# Reading a nanobody interface, substitution by substitution

The target is a DNA alkylation repair protein from the Terrabacteria group of bacteria, and the sequence used may be just one domain of it. The binder is a 121-residue nanobody.

Target sequence: MPYIVGGYLFDKPRDVLYDLARSQNLWERRTAIVSTAYFIKQGDVADTFTIAEMLLNDDHDLIHKALGGWLREAGKKDQQELLRFLDLHAATMPRTALRYAIEHLDKAQRDHYRGMKQAM

Starting nanobody: EVQLVESGGGLVQPGGSLRLSCAASGSISDIISTAWYRQAPGKGRELVAGINFDGKLNYADSVKGRFTISRDNAKNTLYLQMNSLRPEDTAVYYCAFLLYIRSRSSVRRYWGQGTLVTVSS

Numbering runs sequentially along each chain, not by an antibody scheme. All structures and binding outcomes here are predictions from modelled interfaces, not measurements.

The site is mostly helical. One stretch of the target presents D15, Y18, D19 and R22. A second presents T50, E53, M54 and L55, followed by loop residues N57 and D59. The nanobody's CDR loops cover these, while its framework reaches target L88, T92, K117 and M120.

Each mutant is built on, and compared with, the working design, meaning the best one so far.

## 1. D30V and Y59R

The model says this pair greatly weakens the interface. Binder D30, in CDR1, forms a salt bridge with target R22, which valine cannot do. Binder Y59, in CDR2, only grazes target T92. The mutant has no reliable pose, so its contacts are unknown. The missing charge is a plausible cause, but the new arginine may also matter. Neither substitution is kept.

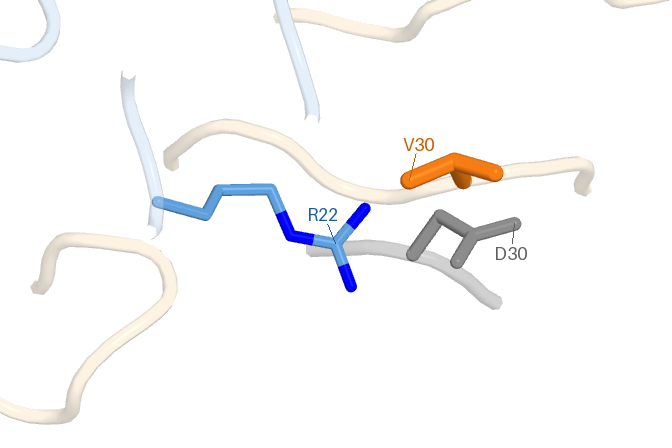
D30V near target R22, with the old side chain in gray, the new one in orange and target residues in blue. Dashes in these pictures mark polar contacts in a single prediction; the discussion ignores those that don't recur across predictions.

## 2. I32L

With I32L in place, predicted binding is about the same as for the working design. In CDR1, isoleucine rests against target M54. Leucine, which branches farther from the backbone, also reaches target Y18 and R22, and binder F53 gains contact with M54. Wider contact does not automatically mean a better interface, and the working design stays unchanged.

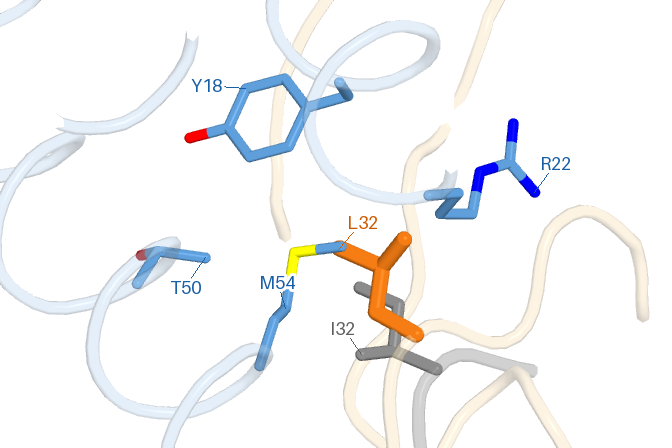
I32L with target Y18, R22, T50 and M54.

## 3. D30L and S105P

These substitutions render the binder far less potent in the prediction. Leucine cannot replace the salt bridge from binder D30 to target R22. In CDR3, S105 lies against target P13 and hydrogen-bonds to D15, whereas proline has no hydroxyl and constrains the backbone. No dependable pose emerges, either change could be responsible, and both are dropped.

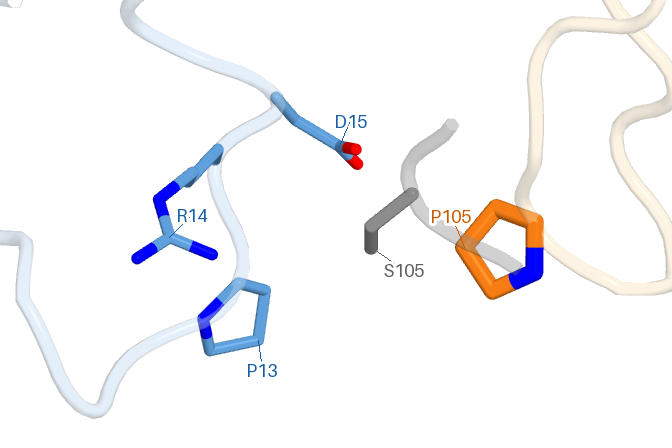
S105P, overlaid on the earlier design's pose, with target P13, R14 and D15.

## 4. N52L and F53M

This CDR2 mutant is predicted to behave as a poorer binder. Binder N52 hydrogen-bonds to the backbone of target M54, and F53 leans on target R22. Leucine gives up the polar amide, and methionine trades a flat ring for a flexible chain. The model cannot place the mutant with confidence, so these explanations remain inferences. The pair is not kept.

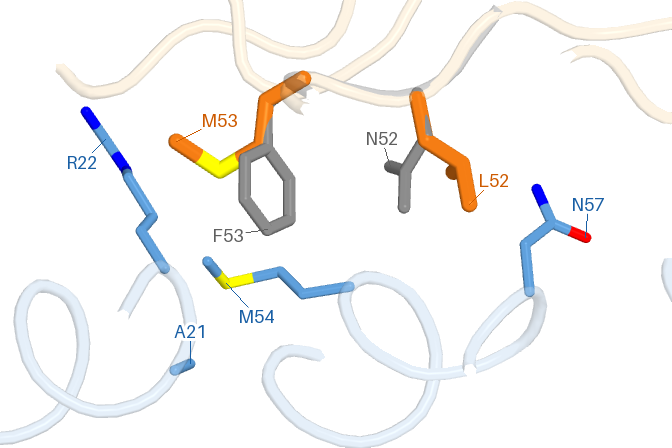
N52L and F53M, overlaid on the earlier design's pose, with target A21, R22, M54 and N57.

## 5. R102T and S105T

The model says these CDR3 substitutions weaken the interface severely. Binder R102 forms salt bridges with target D15 and D19, although it also sits near the like charge of R22. Threonine removes both the attraction and the repulsion. At 105, threonine keeps the hydroxyl but adds a methyl group where serine meets target P13 and D15. With no trustworthy pose, the lost salt bridges are only a likely explanation. Both are discarded.

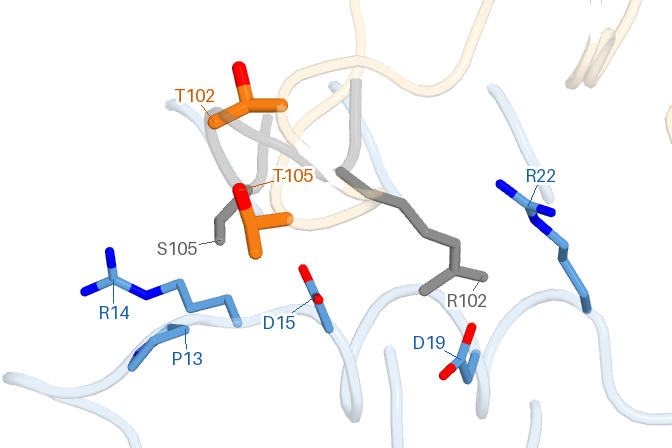
R102T and S105T, overlaid on the earlier design's pose, with target P13, R14, D15, D19 and R22.

## 6. Y100R, R102N and S105K

With these CDR3 substitutions, predicted binding is much weaker. Binder Y100 lies against target D15 and Y18 and hydrogen-bonds to both the side chain and backbone of D15. The mutant replaces this ring, the bridging R102 and the small S105 all at once, and no convincing pose results. Adding net positive charge near target D15 and D19 is apparently not enough; placement probably matters too. None is kept.

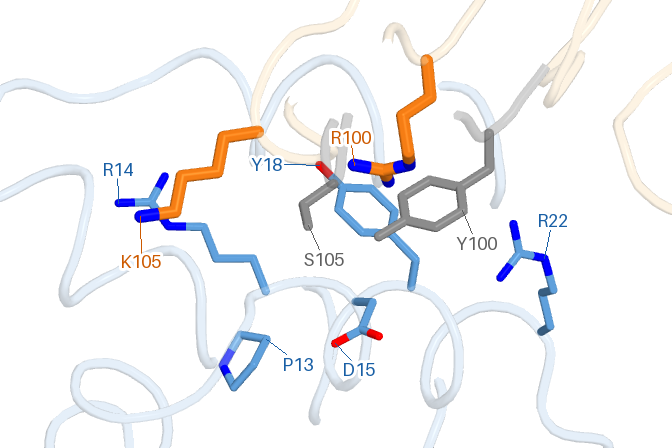
Y100R and S105K with target P13, R14, D15, Y18 and R22.

## 7. I32A, Y100E and S105T

This combination renders the binder far less potent, according to the model. Alanine shortens the side chain that meets target M54. Glutamate replaces the Y100 ring with a negative charge where it could repel target D15, and threonine enlarges residue 105 beside that same aspartate. The pose is too uncertain to separate these effects, and the working design stands.

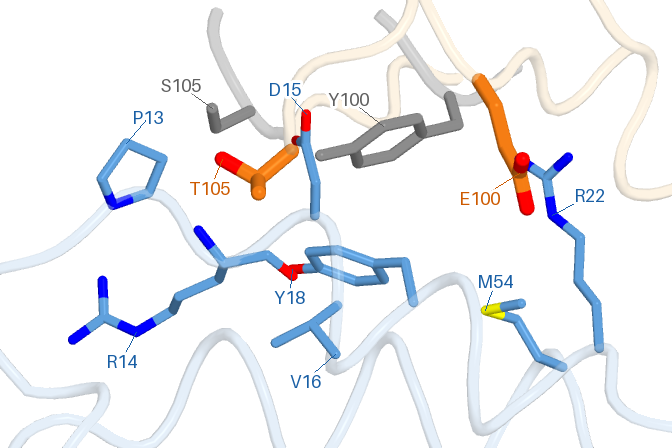
Y100E and S105T, overlaid on the earlier design's pose, with target P13, R14, D15, V16, Y18, R22 and M54.

## 8. I32L, D54N and L57I

This mutant is predicted to behave as a greatly improved binder. L32 again extends from target M54 to Y18 and R22. Binder F53 gains target M54 and L55, and Y100 gains R14. Meanwhile, binder E46 leaves target M120, N58 loses its hydrogen bond to N57, and D61 loses its salt bridge to K117.

Binder positions 54 and 57, in CDR2, make no consistent target contact before or after. Yet I32L alone changes little, so one or both probably contribute, perhaps by shaping the loop or, for D54N, by removing a negative charge. The contacts do not settle this. All three enter the working design.

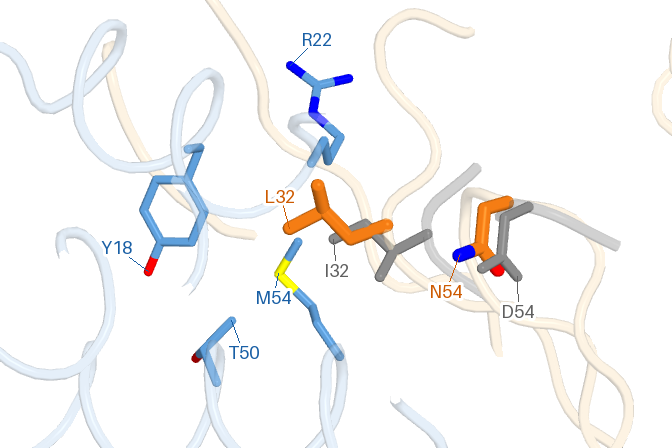
I32L and D54N with target Y18, R22, T50 and M54.

## 9. S33D, F53M and S105H

The model says this trio greatly weakens the interface. The pose shifts. In CDR1, S33 only brushes target E53, whereas D33 hydrogen-bonds to target N57. Binder residue 105 moves from target P13 to contact D15, Y18 and T50 as histidine.

However, the close fit of F53 against target R22, M54 and L55 gives way to glancing methionine contacts. Binder L32 loses target Y18, and Y100 loses R14 and its bond to the D15 backbone. The new contacts seem not to compensate, and the mutant is set aside.

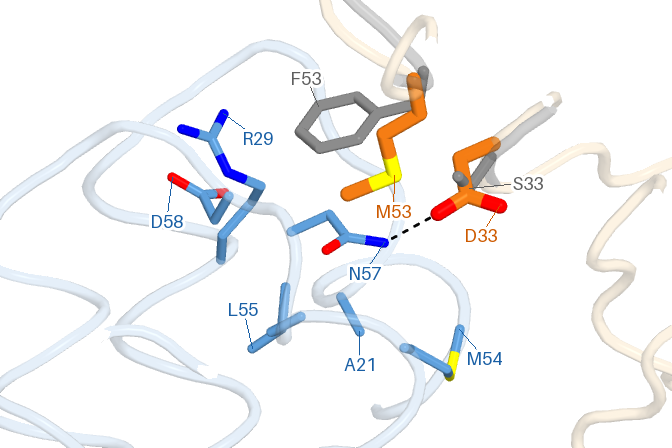
S33D and F53M, with the earlier binder overlaid on the mutant's pose, and target A21, R29, M54, L55, N57 and D58.

## 10. F53R

With F53R alone, predicted binding is much weaker, and the model finds no reliable pose. The phenylalanine sits against target R22, M54 and L55. Arginine would bring a positive charge to a largely hydrophobic patch, beside another arginine. Together with the methionine mutants, this suggests that the aromatic ring suits the patch. F53 stays.

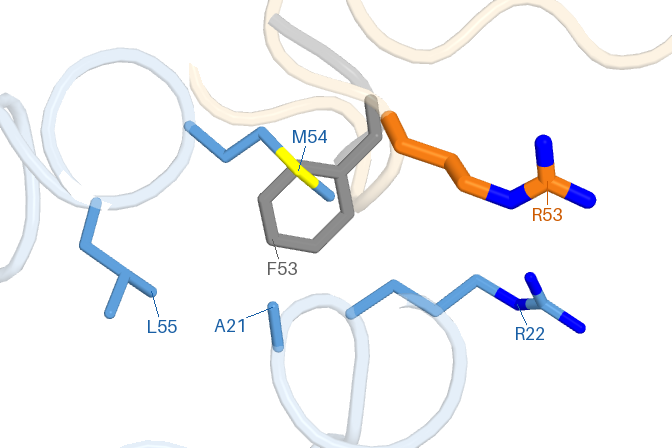
F53R with target A21, R22, M54 and L55.

## 11. D30E and Y100H

This pair renders the binder more potent in the prediction. The longer E30 keeps the salt bridge to target R22 but approaches the like charge of D19. H100 still touches and hydrogen-bonds to target D15, while giving up tyrosine's backbone bonds and its contact with R14 and Y18.

Elsewhere, binder L32 loses target Y18, F53 loses L55, and R102 loses its bridge to D15. In the framework, binder Y37 gains target H89, and L47 gains contact with T92 and a backbone hydrogen bond to L88. These gains may offset the losses, since the local contacts do not explain the result. Both substitutions are carried forward.

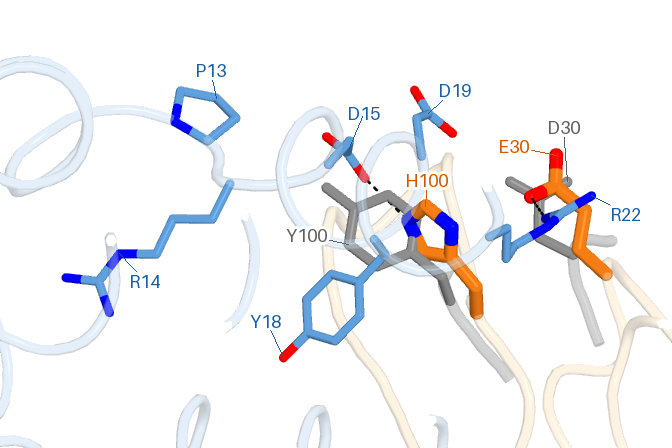
D30E and Y100H with target P13, R14, D15, Y18, D19 and R22.

## 12. S33N

The S33N mutant is predicted to behave as an improved binder. Serine only skims target E53, while the longer asparagine hydrogen-bonds to it. A neutral donor suits a carboxylate, which the aspartate tried earlier would tend to repel. Binder F53 also regains target L55, though N52 loses its bond to the M54 backbone. The gain belongs to this one substitution, probably through the new hydrogen bond, and it joins the working design.

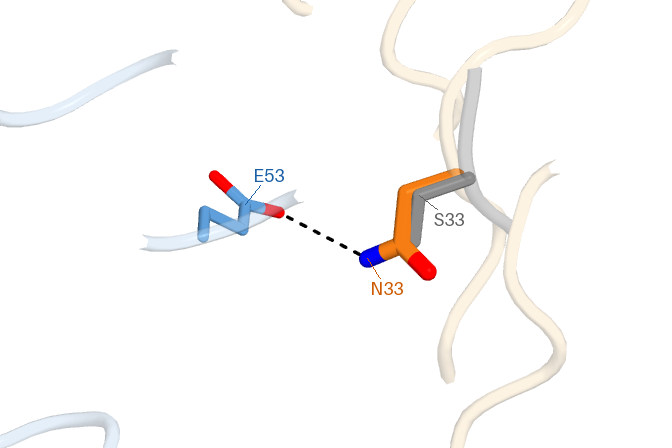
S33N with target E53.

## 13. L32F, K56R and S105T

The model says these substitutions weaken the interface. F32 adds target Y18 to leucine's contacts with R22 and M54. In CDR2, R56 keeps lysine's salt bridge to target D59 but loses contact with N57. T105 touches target P13 instead of hydrogen-bonding to D15.

New contacts appear elsewhere, including binder S106 with target D47 and W111 with L88, but the hydrogen bonds from binder N33 to target E53 and from N58 to N57 disappear. Larger side chains may be disturbing these polar pairings. None is kept.

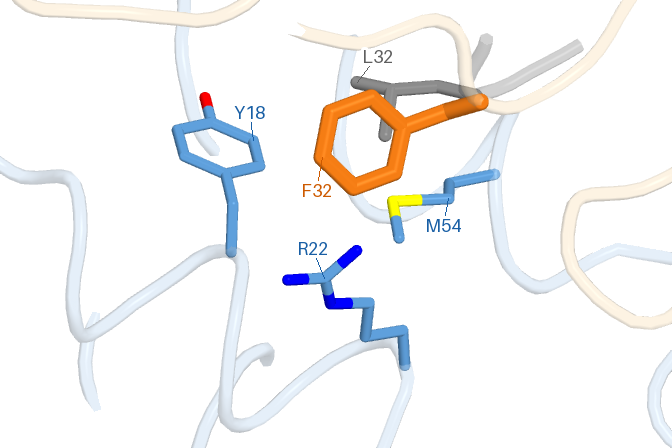
L32F with target Y18, R22 and M54.

## 14. E30D, H100Y and I101Y

With these substitutions, predicted binding is stronger than for the working design. The first two restore the starting residues. D30 bridges to target R22 without crowding D19, and Y100 recovers target Y18 and the bond to the D15 backbone. Binder N52 again bonds to the M54 backbone, and R102 again bridges to D15.

Position 101, in CDR3, has no lasting target contact as either residue, so any effect is probably indirect. Mutant 11 improves the prediction with the opposite changes at 30 and 100, so the benefit may come from Y101 or depend on N33. All three are carried forward.

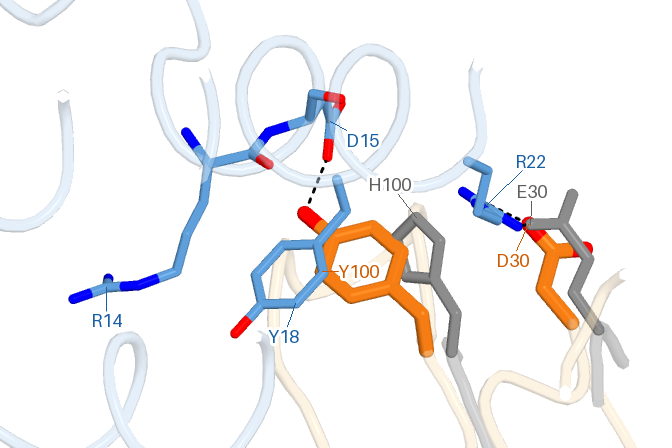
E30D and H100Y with target R14, D15, Y18 and R22.

## 15. S105T and R109L

This pair renders the binder far less potent in the model, leaving no dependable pose. In CDR3, S105 hydrogen-bonds to target D15, and R109 forms a salt bridge with target E53. Leucine cannot pair with that carboxylate. Threonine at 105 appears only in mutants predicted to be weaker, but never alone, so its share is unknown. Neither is kept.

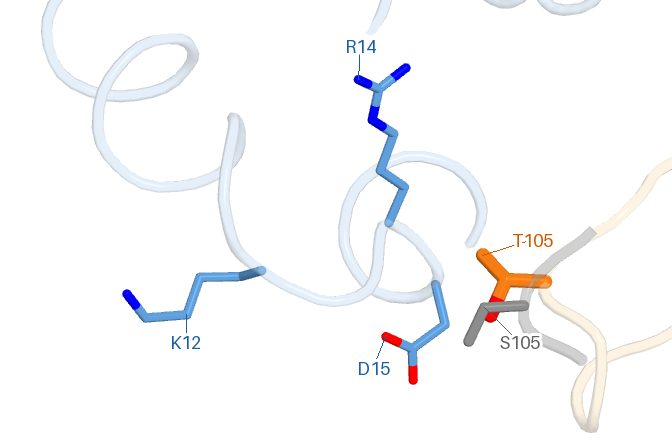
S105T with target K12, R14 and D15.

## What this target wants from a binder

The best design overall is mutant 14, predicted to bind far better than the start and modelled with a confident interface. It carries I32L, S33N, D54N, L57I and I101Y.

Final nanobody: EVQLVESGGGLVQPGGSLRLSCAASGSISDILNTAWYRQAPGKGRELVAGINFNGKINYADSVKGRFTISRDNAKNTLYLQMNSLRPEDTAVYYCAFLLYYRSRSSVRRYWGQGTLVTVSS

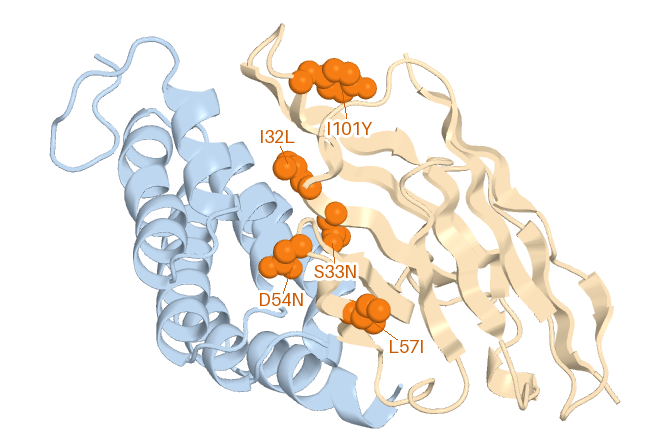
The final complex, with the target in pale blue, the binder in pale orange and side chains that differ from the start as orange spheres.

The predictions favor an aromatic F53 against target R22, M54 and L55, with a medium hydrophobic residue such as L32 beside it. They favor a neutral hydrogen-bond donor, N33, facing target E53. These preferences have the cleanest support at 53 and 33, where single substitutions change the outcome.

Around them, the favored designs keep complementary charges: an acid at binder 30 for target R22, R102 for D15 and D19, R109 for E53, and K56 for D59. Target D15 is also met by a hydrogen-bonding ring at 100, tyrosine or histidine, and a small serine at 105. Binder N52 bonds to the M54 backbone, and framework Y37 and L47 cover the region around target L88. Binder N54, I57 and Y101 accompany predicted gains without steady contacts of their own.

The predictions argue against arginine at 53. More tentatively, because the changes come in groups, they disfavor methionine at 53, removing the charges at 30, 102 or 109, placing a charged residue at 100, and enlarging 105.